This walk-through concerns the ATP-dependent DNA ligase from Amycolatopsis, of which the sequence shown may be a single domain.

Target sequence: MKPAFVLHEHWRPRHHFDLRLEEDGVLRSWAVPRGLPPDATGNRLAVAVPDHAMDHLAYEDDTKKVADTGWWEEHDRTEKRILFTLHGRTESVRYALIRTDRDWLLHRTREQPPAQAARS

Starting binder: MKKMFEKKGKRNSKYIVYQNDDGLYTVKLFKDGKEIDALIFQTPISLSKAIEAGSLHLEGLVNFMR

Folding the sequences together gives this model.
Amino acid sequence: MKPAFVLHEHWRPRHHFDLRLEEDGVLRSWAVPRGLPPDATGNRLAVAVPDHAMDHLAYEDDTKKVADTGWWEEHDRTEKRILFTLHGRTESVRYALIRTDRDWLLHRTREQPPAQAARS
Amino acid sequence: MKKMFEKKGKRNSKYIVYQNDDGLYTVKLFKDGKEIDALIFQTPISLSKAIEAGSLHLEGLVNFMR
Repeated sequence: MKPAFVLHEHWRPRHHFDLRLEEDGVLRSWAVPRGLPPDATGNRLAVAVPDHAMDHLAYEDDTKKVADTGWWEEHDRTEKRILFTLHGRTESVRYALIRTDRDWLLHRTREQPPAQAARS
Repeated sequence: MKKMFEKKGKRNSKYIVYQNDDGLYTVKLFKDGKEIDALIFQTPISLSKAIEAGSLHLEGLVNFMR
């Protein structure tokens, strides 16, 4: 089973992004004010927010749009750290979410998986 | 950049926490003497948070790499 992810771009109350990962029948969610890190040189603040129901996966309105979507793959998991790959619309990118107190850090790892061709 | 903390991990790995001239932290992670990743903090955090992030990330990367 390939669990889904969505990256929402959201403009209320202020411009930010929400990363949502399907797990255990819900969308585990983090607000990521600056969006996904574009390369390995920066971490992004990620703020855990309440889980969302699965029907939120494709949800859009005037203030919230799907910026990317696909499936995600877990590589390593502890209570405070998740190493995973997002398989999005055009690329696959490996990240880590690392909790350091209440907030998390979203980091794009330097080493990346080889490009994966989609299989039907 | 000033070295603030260093800790060895499993299988010839380590991380080093540096404080940049702007007071922000950078954690560099090494395996077999090669820098394999870095956590470059772009907003203020405490040294203890940077150390915790370094420990968590090194352990997970080393487990993943075998």

Nobody has measured binding here; every structure, contact and effect described below comes from a structure prediction model.

### Round 1: leucine 56 to phenylalanine

The first replacement, leucine 56 to phenylalanine, is predicted to be advantageous, so it enters the working design. Position 56 lies on the binder's helix 1. Leu56 rests against target Lys80 and Ile98. Phe56 keeps both neighbors, adds target Arg81, and its backbone forms a hydrogen bond to Arg81. Nearby, the binder's Glu59 gains a salt bridge with Arg81, Leu61 reaches target Leu83, and Asn63 hydrogen-bonds to target Asp76. Two older contacts disappear: the salt bridge from Glu52 to Lys80 and the hydrogen bond from His57 to Arg81. A likely reason for the gain is that the larger aromatic ring covers more of the target's surface.

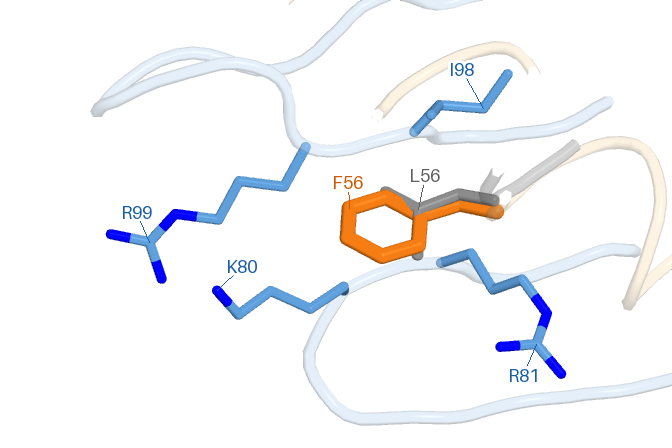
Leucine 56 to phenylalanine, with the old side chain in gray, the new one in orange, and target residues Lys80, Arg81, Ile98 and Arg99 in blue. In every panel, a dashed line is a polar contact in that particular model; the description keeps to bonds found in a majority of the models.

### Round 2: aspartate 37 to arginine, asparagine 63 to glutamine

This round pairs aspartate 37 to arginine with asparagine 63 to glutamine, and together they are predicted to be severely damaging. The working design keeps Asp37 and Asn63. On strand 4, Asp37 hydrogen-bonds to target His107, lies against it, and also hydrogen-bonds to the backbone of target Arg110. On helix 1, Asn63 touches and hydrogen-bonds to target Asp76. With both replacements in place, the model no longer settles on a reliable placement of the binder, so there are no new contacts to read. One plausible problem is charge: arginine puts a positive group where an acidic one sat close to Arg110. Since the two changes come together, the loss can't be assigned to either.

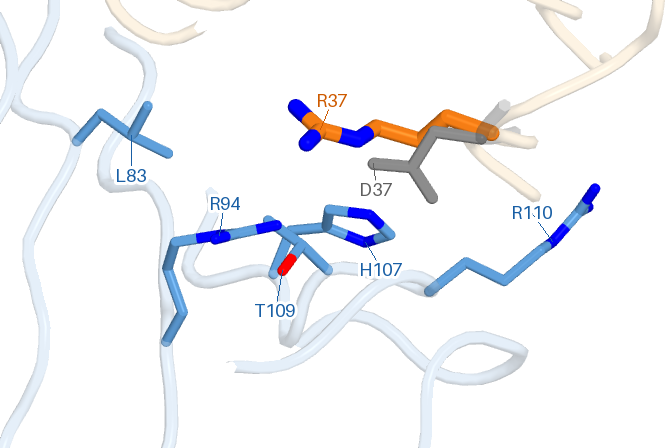
Aspartate 37 to arginine, laid onto the earlier design's pose, with target residues Leu83, Arg94, His107, Thr109 and Arg110.

### Round 3: asparagine 63 to lysine

Here asparagine 63 to lysine is tried alone, and the predicted effect is strongly negative; Asn63 stays. The new contact looks attractive at first, because Lys63 forms a salt bridge with target Asp76 in place of asparagine's hydrogen bond and close packing. The changes lie further along the helix. The binder's Glu59 loses its salt bridge with target Arg81 and Leu61 loses its contact with target Leu83, while His57 regains a hydrogen bond to Arg81. It may be that the longer, charged side chain is served at the expense of its neighbors. A sensible local charge pair, then, doesn't guarantee a better predicted interface.

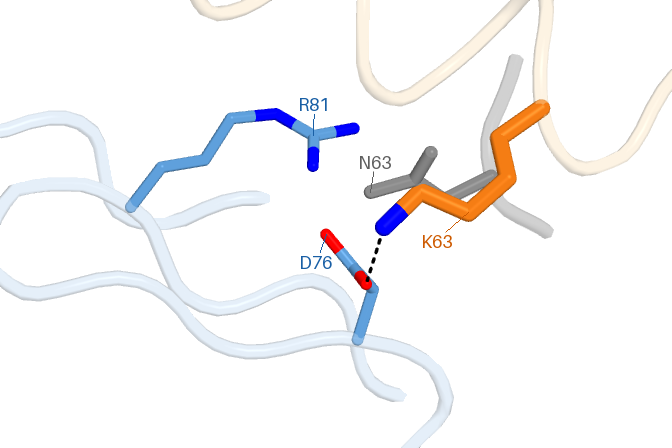
Asparagine 63 to lysine, with target residues Asp76 and Arg81.

### Round 4: aspartate 37 to tryptophan, phenylalanine 64 to leucine

Aspartate 37 to tryptophan and phenylalanine 64 to leucine are made together, and a large predicted loss follows. Neither is kept. Asp37 holds the same contacts to target His107 and Arg110 as before. Phe64, near the end of helix 1, nestles among target His75, Leu83 and Arg94. Once more the model finds no placement it trusts. Tryptophan is bulky and uncharged, so it probably can't stand in for a small acidic side chain beside His107 and Arg110. The pairing leaves open how much the change at 64 contributes.

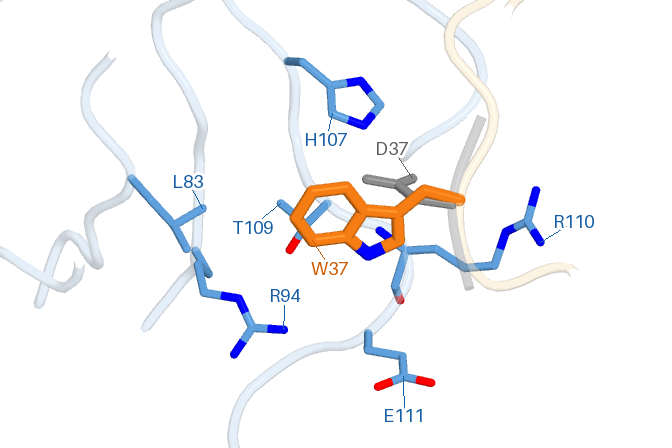
Aspartate 37 to tryptophan, laid onto the earlier design's pose, with target residues Leu83, Arg94, His107, Thr109, Arg110 and Glu111.

### Round 5: phenylalanine 56 to histidine

Returning to helix 1, phenylalanine 56 to histidine is predicted to be very damaging, and the working design retains Phe56. The phenylalanine covers target Lys80, Arg81 and Ile98. Histidine only grazes Lys80 and Arg81, loses Ile98, and gives up the backbone hydrogen bond to Arg81. The salt bridge between the binder's Glu59 and Arg81 goes too, as does Asn63's hydrogen bond to target Asp76. Histidine is smaller and more polar than phenylalanine, which probably makes it a poorer partner for the greasy Ile98.

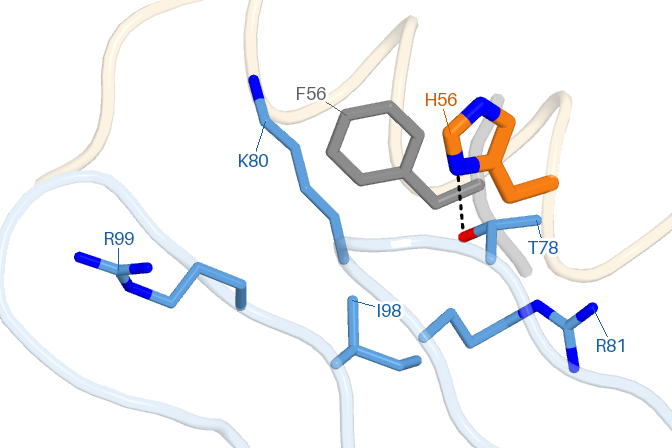
Phenylalanine 56 to histidine, with target residues Thr78, Lys80, Arg81, Ile98 and Arg99.

### Round 6: tyrosine 15 to phenylalanine, glutamine 42 to lysine

Tyrosine 15 to phenylalanine and glutamine 42 to lysine arrive as a pair, and the result is a predicted gain. Both replacements join the working design. Position 15, on strand 2, has no lasting contact with the target before or after. Position 42 sits in a loop, where the side chain of either residue hydrogen-bonds to the backbone of target Thr41. The contacts therefore don't explain the improvement, and nothing here separates the two changes.

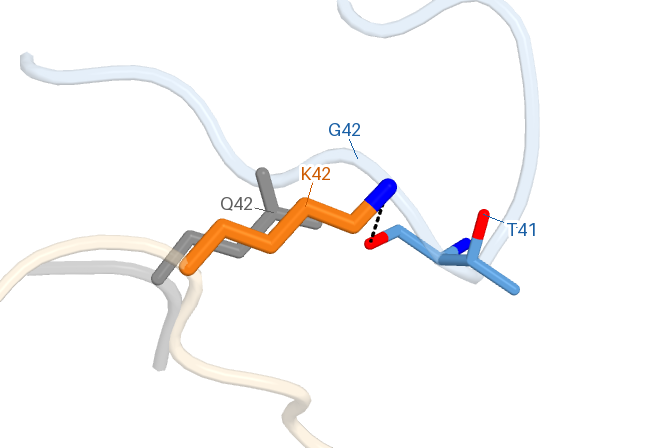
Glutamine 42 to lysine, with target residues Thr41 and Gly42.

### Round 7: leucine 39 to isoleucine

Leucine 39 to isoleucine looks like a gentle swap, yet the predicted effect is strongly negative, and Leu39 remains. On strand 4, this leucine presses against target Ile98 and His107. Isoleucine makes only light contact with target Asn43, Ile98 and Leu105. Across on the helix, the binder's Phe56 comes away from Arg81 and Ile98, and Glu59 loses its salt bridge with Arg81. The two side chains are equally oily and the same size, so the difference presumably lies in their shape.

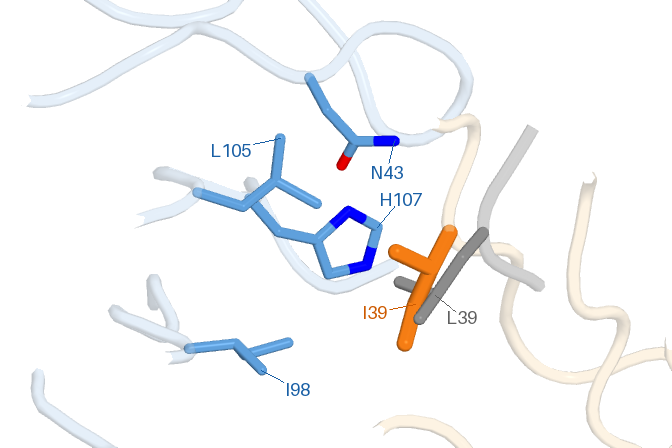
Leucine 39 to isoleucine, with target residues Asn43, Ile98, Leu105 and His107.

### Round 8: phenylalanine 56 to leucine

Phenylalanine 56 to leucine restores the residue that the starting binder had here, and it is predicted to be advantageous. The working design now carries Leu56 along with Phe15 and Lys42. Leu56 keeps everything the phenylalanine had: contact with target Lys80, Arg81 and Ile98, and the backbone hydrogen bond to Arg81. In addition, the binder's Glu52 forms a salt bridge with Lys80 and touches target Thr100. Perhaps the smaller side chain leaves more room for Glu52. Round 1 favored the opposite change in a different background, so the preference between these two residues seems to depend on the rest of the design.

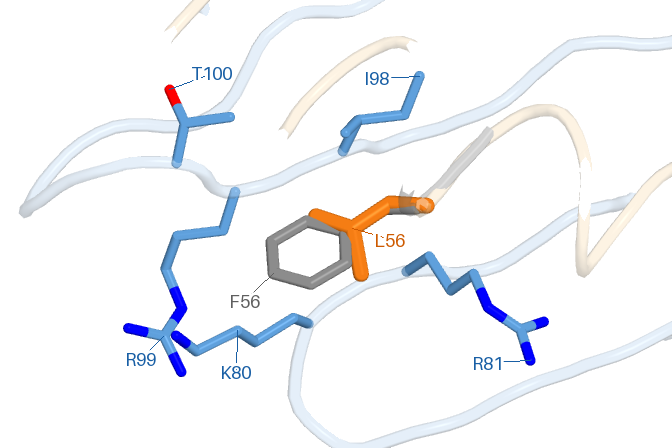
Phenylalanine 56 to leucine, with target residues Lys80, Arg81, Ile98, Arg99 and Thr100.

### Round 9: isoleucine 36 to leucine

Isoleucine 36 to leucine brings a large predicted loss, so Ile36 stays. This strand 4 residue sits at the edge of the interface, and both versions merely brush target Arg110 and Glu111. The differences appear elsewhere: the binder's Leu56 loses Arg81, Asn63 loses its contacts with Asp76, and Asp37 picks up target Thr109. The local contacts don't account for the result.

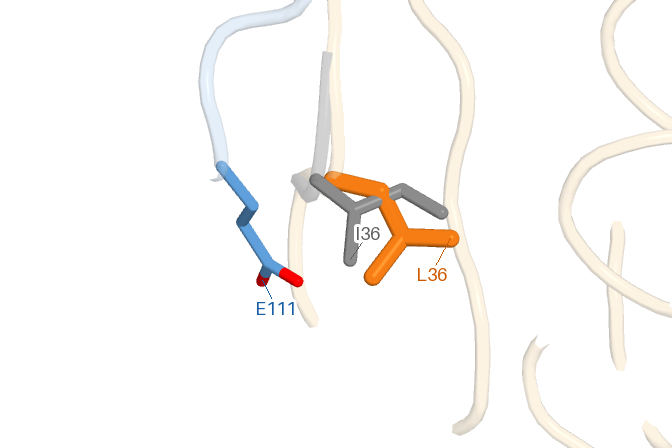
Isoleucine 36 to leucine, with target residue Glu111.

### Round 10: isoleucine 40 to glycine, leucine 56 to isoleucine

Isoleucine 40 to glycine and leucine 56 to isoleucine are predicted to be highly damaging as a pair, and both are dropped. On strand 4, Ile40 covers target Thr41 while its backbone hydrogen-bonds to target Asn43. Glycine keeps backbone bonding to Asn43 but has no side chain to lay over Thr41. Ile56 still touches Lys80, Arg81 and Ile98, but without the backbone hydrogen bond to Arg81. The binder's Glu59 also loses Arg81, and Lys42 loses Thr41, though His57 gains a hydrogen bond to Arg81. The bare glycine may well contribute to the loss, but the pair doesn't isolate it.

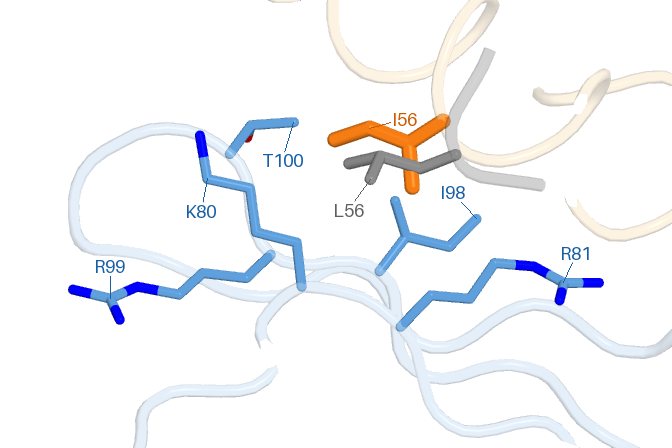
Leucine 56 to isoleucine, with target residues Lys80, Arg81, Ile98, Arg99 and Thr100.

### Round 11: lysine 34 to glutamate, leucine 56 to methionine

Lysine 34 to glutamate, combined with leucine 56 to methionine, gives a strongly negative predicted effect. The working design is unchanged. Lys34, on strand 4, forms a salt bridge with target Glu111; Glu34 has no lasting contact. Met56 keeps Lys80 and the backbone hydrogen bond to Arg81 but loses its packing against Arg81 and Ile98. The binder's Glu59 also lets go of Arg81, and Glu52 of Thr100. Placing one acid near another is an obvious suspect, although the methionine can't be ruled out.

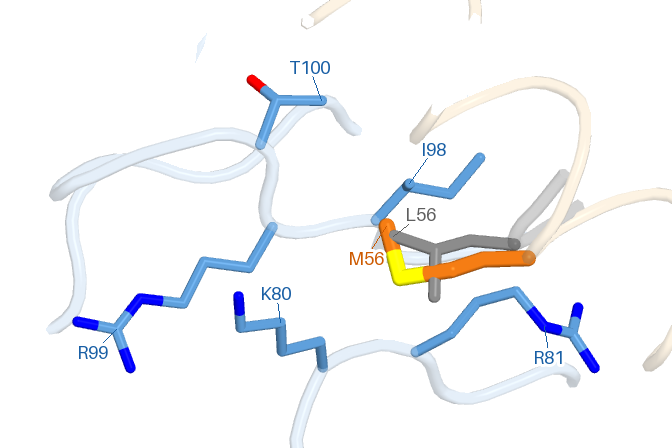
Leucine 56 to methionine, with target residues Lys80, Arg81, Ile98, Arg99 and Thr100.

### Round 12: phenylalanine 64 to methionine

Phenylalanine 64 to methionine is predicted to be tolerated, with essentially no change, and the working design keeps its phenylalanine. Met64 touches the same three target residues, His75, Leu83 and Arg94. Elsewhere the binder's Ile36 gains contact with Glu111 and Leu56 loses Arg81. Methionine is also large and mostly nonpolar, which probably lets it fill the same role.

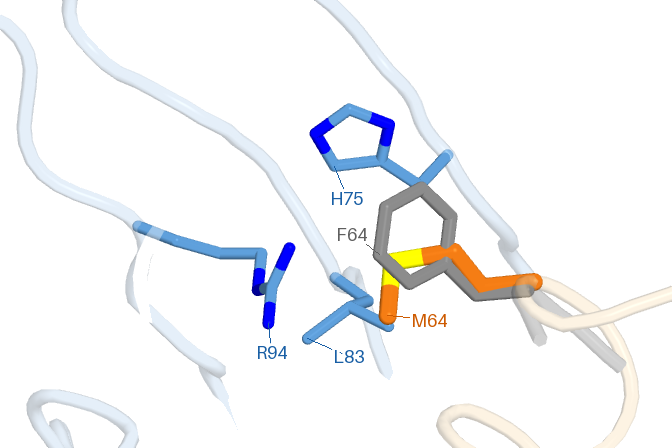
Phenylalanine 64 to methionine, with target residues His75, Leu83 and Arg94.

### Round 13: phenylalanine 64 to tyrosine

At the same position, phenylalanine 64 to tyrosine is predicted to be neutral, and Phe64 again stays. Tyr64 meets His75, Leu83 and Arg94 just as phenylalanine does. The aromatic ring is preserved, and the added hydroxyl seems neither to help nor to hurt.

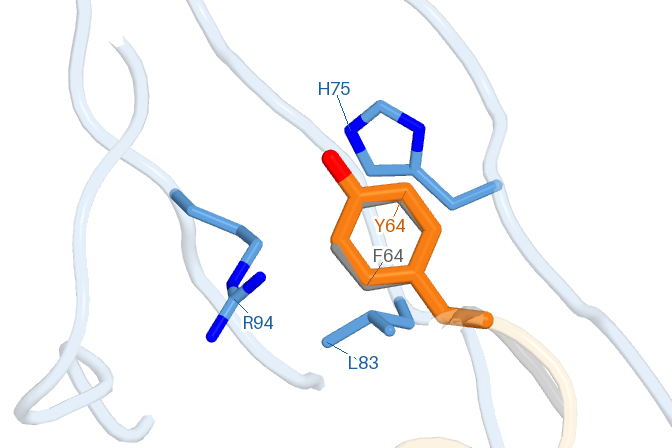
Phenylalanine 64 to tyrosine, with target residues His75, Leu83 and Arg94.

### Round 14: glutamate 52 to lysine

Glutamate 52 to lysine reverses a charge on helix 1, yet it is predicted to be tolerated, with no real gain or loss. Glu52 remains in the working design. It has a salt bridge with target Lys80 and rests on target Thr100. Lys52 gives up the salt bridge, stays against Thr100, and its side chain hydrogen-bonds to that residue's backbone. The new hydrogen bond may compensate for the lost charge pair.

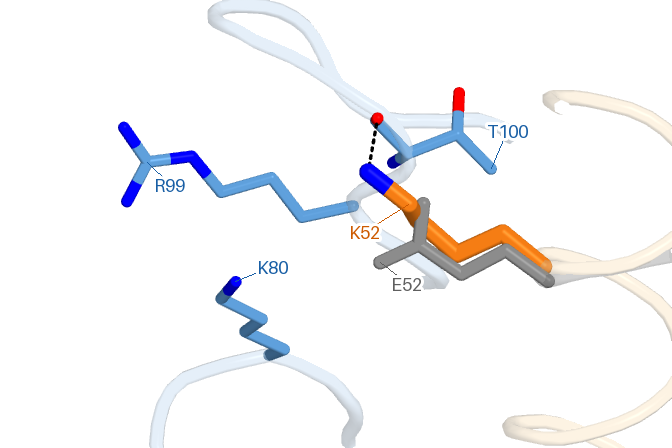
Glutamate 52 to lysine, with target residues Lys80, Arg99 and Thr100.

### Round 15: isoleucine 40 to glutamate, leucine 56 to asparagine

Isoleucine 40 to glutamate and leucine 56 to asparagine together lead to a heavy predicted loss, and neither is carried forward. Glu40 retains both the contact with Thr41 and the backbone hydrogen bond to Asn43. Asn56 changes more: it keeps Lys80 and gains a side-chain hydrogen bond to the backbone of target Arg99, but loses Arg81 and Ile98. The binder's Lys34 and Lys42 also lose their polar contacts with Glu111 and Thr41. Small, polar asparagine is probably a poor match for Ile98, though the share due to Glu40 is unknown.

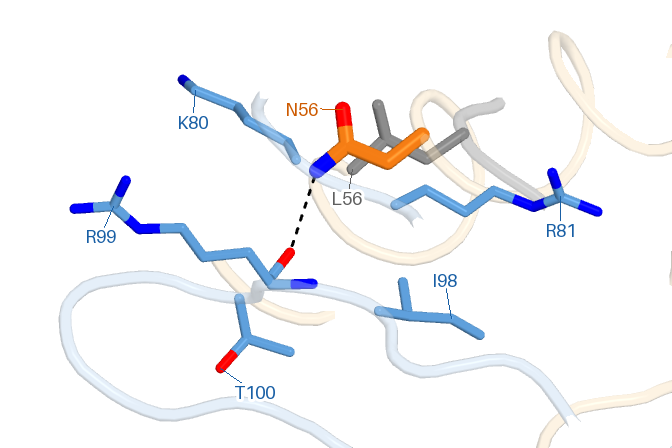
Leucine 56 to asparagine, with target residues Lys80, Arg81, Ile98, Arg99 and Thr100.

### Round 16: alanine 38 to asparagine, isoleucine 40 to asparagine

Two asparagines go into strand 4, alanine 38 to asparagine and isoleucine 40 to asparagine, and the pair is predicted to be very damaging. Ala38 and Ile40 stay. Ala38 only skims target Ala40, His107 and Arg110; Asn38 has a backbone hydrogen bond to His107. Asn40 keeps Ile40's contacts and adds a side-chain hydrogen bond to the backbone of Thr41. On the helix, however, the binder's Leu56 loses Arg81 and Asn63 loses its packing on Asp76. The local contacts, if anything richer, don't explain the outcome.

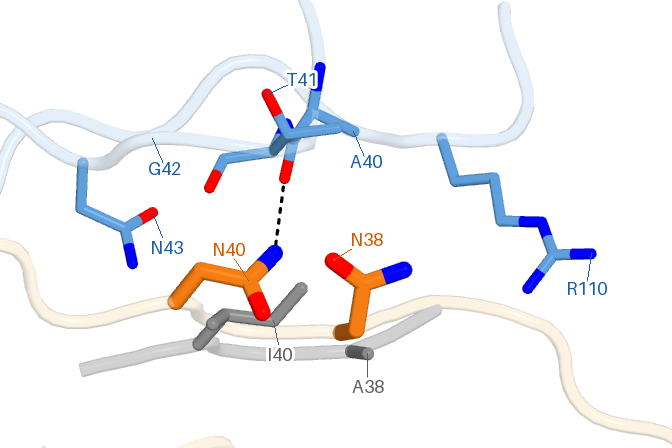
Isoleucine 40 to asparagine and alanine 38 to asparagine, with target residues Ala40, Thr41, Gly42, Asn43 and Arg110.

### Round 17: glutamate 52 to tryptophan, alanine 53 to isoleucine

Glutamate 52 to tryptophan and alanine 53 to isoleucine both add bulk to helix 1, and the predicted effect of the pair is strongly negative. The working design keeps Glu52 and Ala53. Trp52 lies against Lys80 and hydrogen-bonds to the backbone of Arg99, but loses the salt bridge and Thr100. Ile53 packs against Ile98 and Thr100, which Ala53 only skims. These contacts don't explain the loss; crowding between helix and target is one possibility.

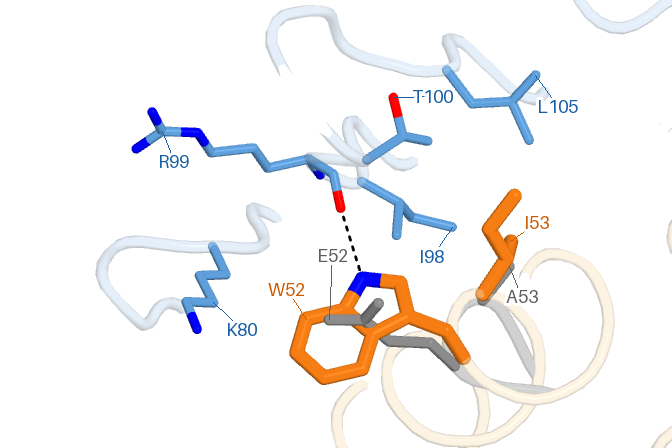
Glutamate 52 to tryptophan and alanine 53 to isoleucine, with target residues Lys80, Ile98, Arg99, Thr100 and Leu105.

### The final design

The best design overall is the one reached in round 8. It differs from the starting binder only at Phe15 and Lys42, since position 56 is leucine again, and its predicted advantage over the start is large.

Final binder: MKKMFEKKGKRNSKFIVYQNDDGLYTVKLFKDGKEIDALIFKTPISLSKAIEAGSLHLEGLVNFMR

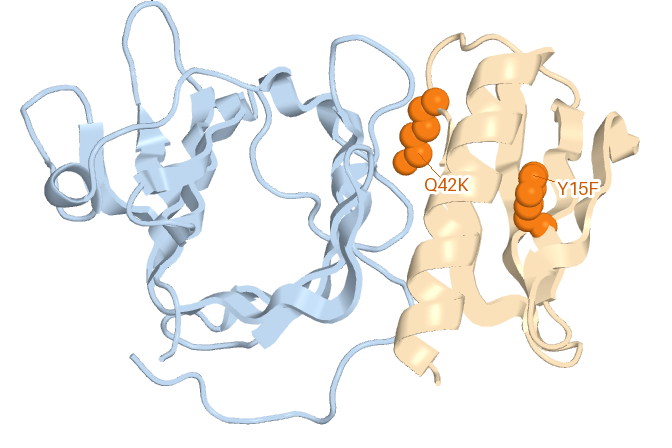
The whole final complex, with the target in pale blue, the binder in pale orange, and the side chains that differ from the start as orange spheres.

### What this target wants from a binder

The predictions favor a binder that covers a nonpolar patch and matches the charges around it. Leu56 and Leu39 meet at target Ile98. Position 56 wants a nonpolar side chain, either leucine or phenylalanine depending on background; histidine fails alone, while isoleucine, methionine and asparagine fail only in pairs. Position 39 wants leucine specifically, as isoleucine fails alone. Position 64 needs a large side chain against His75, Leu83 and Arg94, and phenylalanine, tyrosine and methionine serve equally.

Among polar positions, Asn63 suits Asp76 better than lysine does. Asp37 appears valuable beside His107 and Arg110, and Lys34 opposite Glu111, though both were changed only in pairs. Position 52 accepts either glutamate or lysine, so its charge isn't decisive. Ile36 and Ile40 are best left alone, with firmer evidence for Ile36, which was tested singly.

What to avoid is polar substitution at position 56, extra bulk at 52 and 53 together, and trust in a new contact for its own sake: several replacements gain one and are still predicted to lose overall.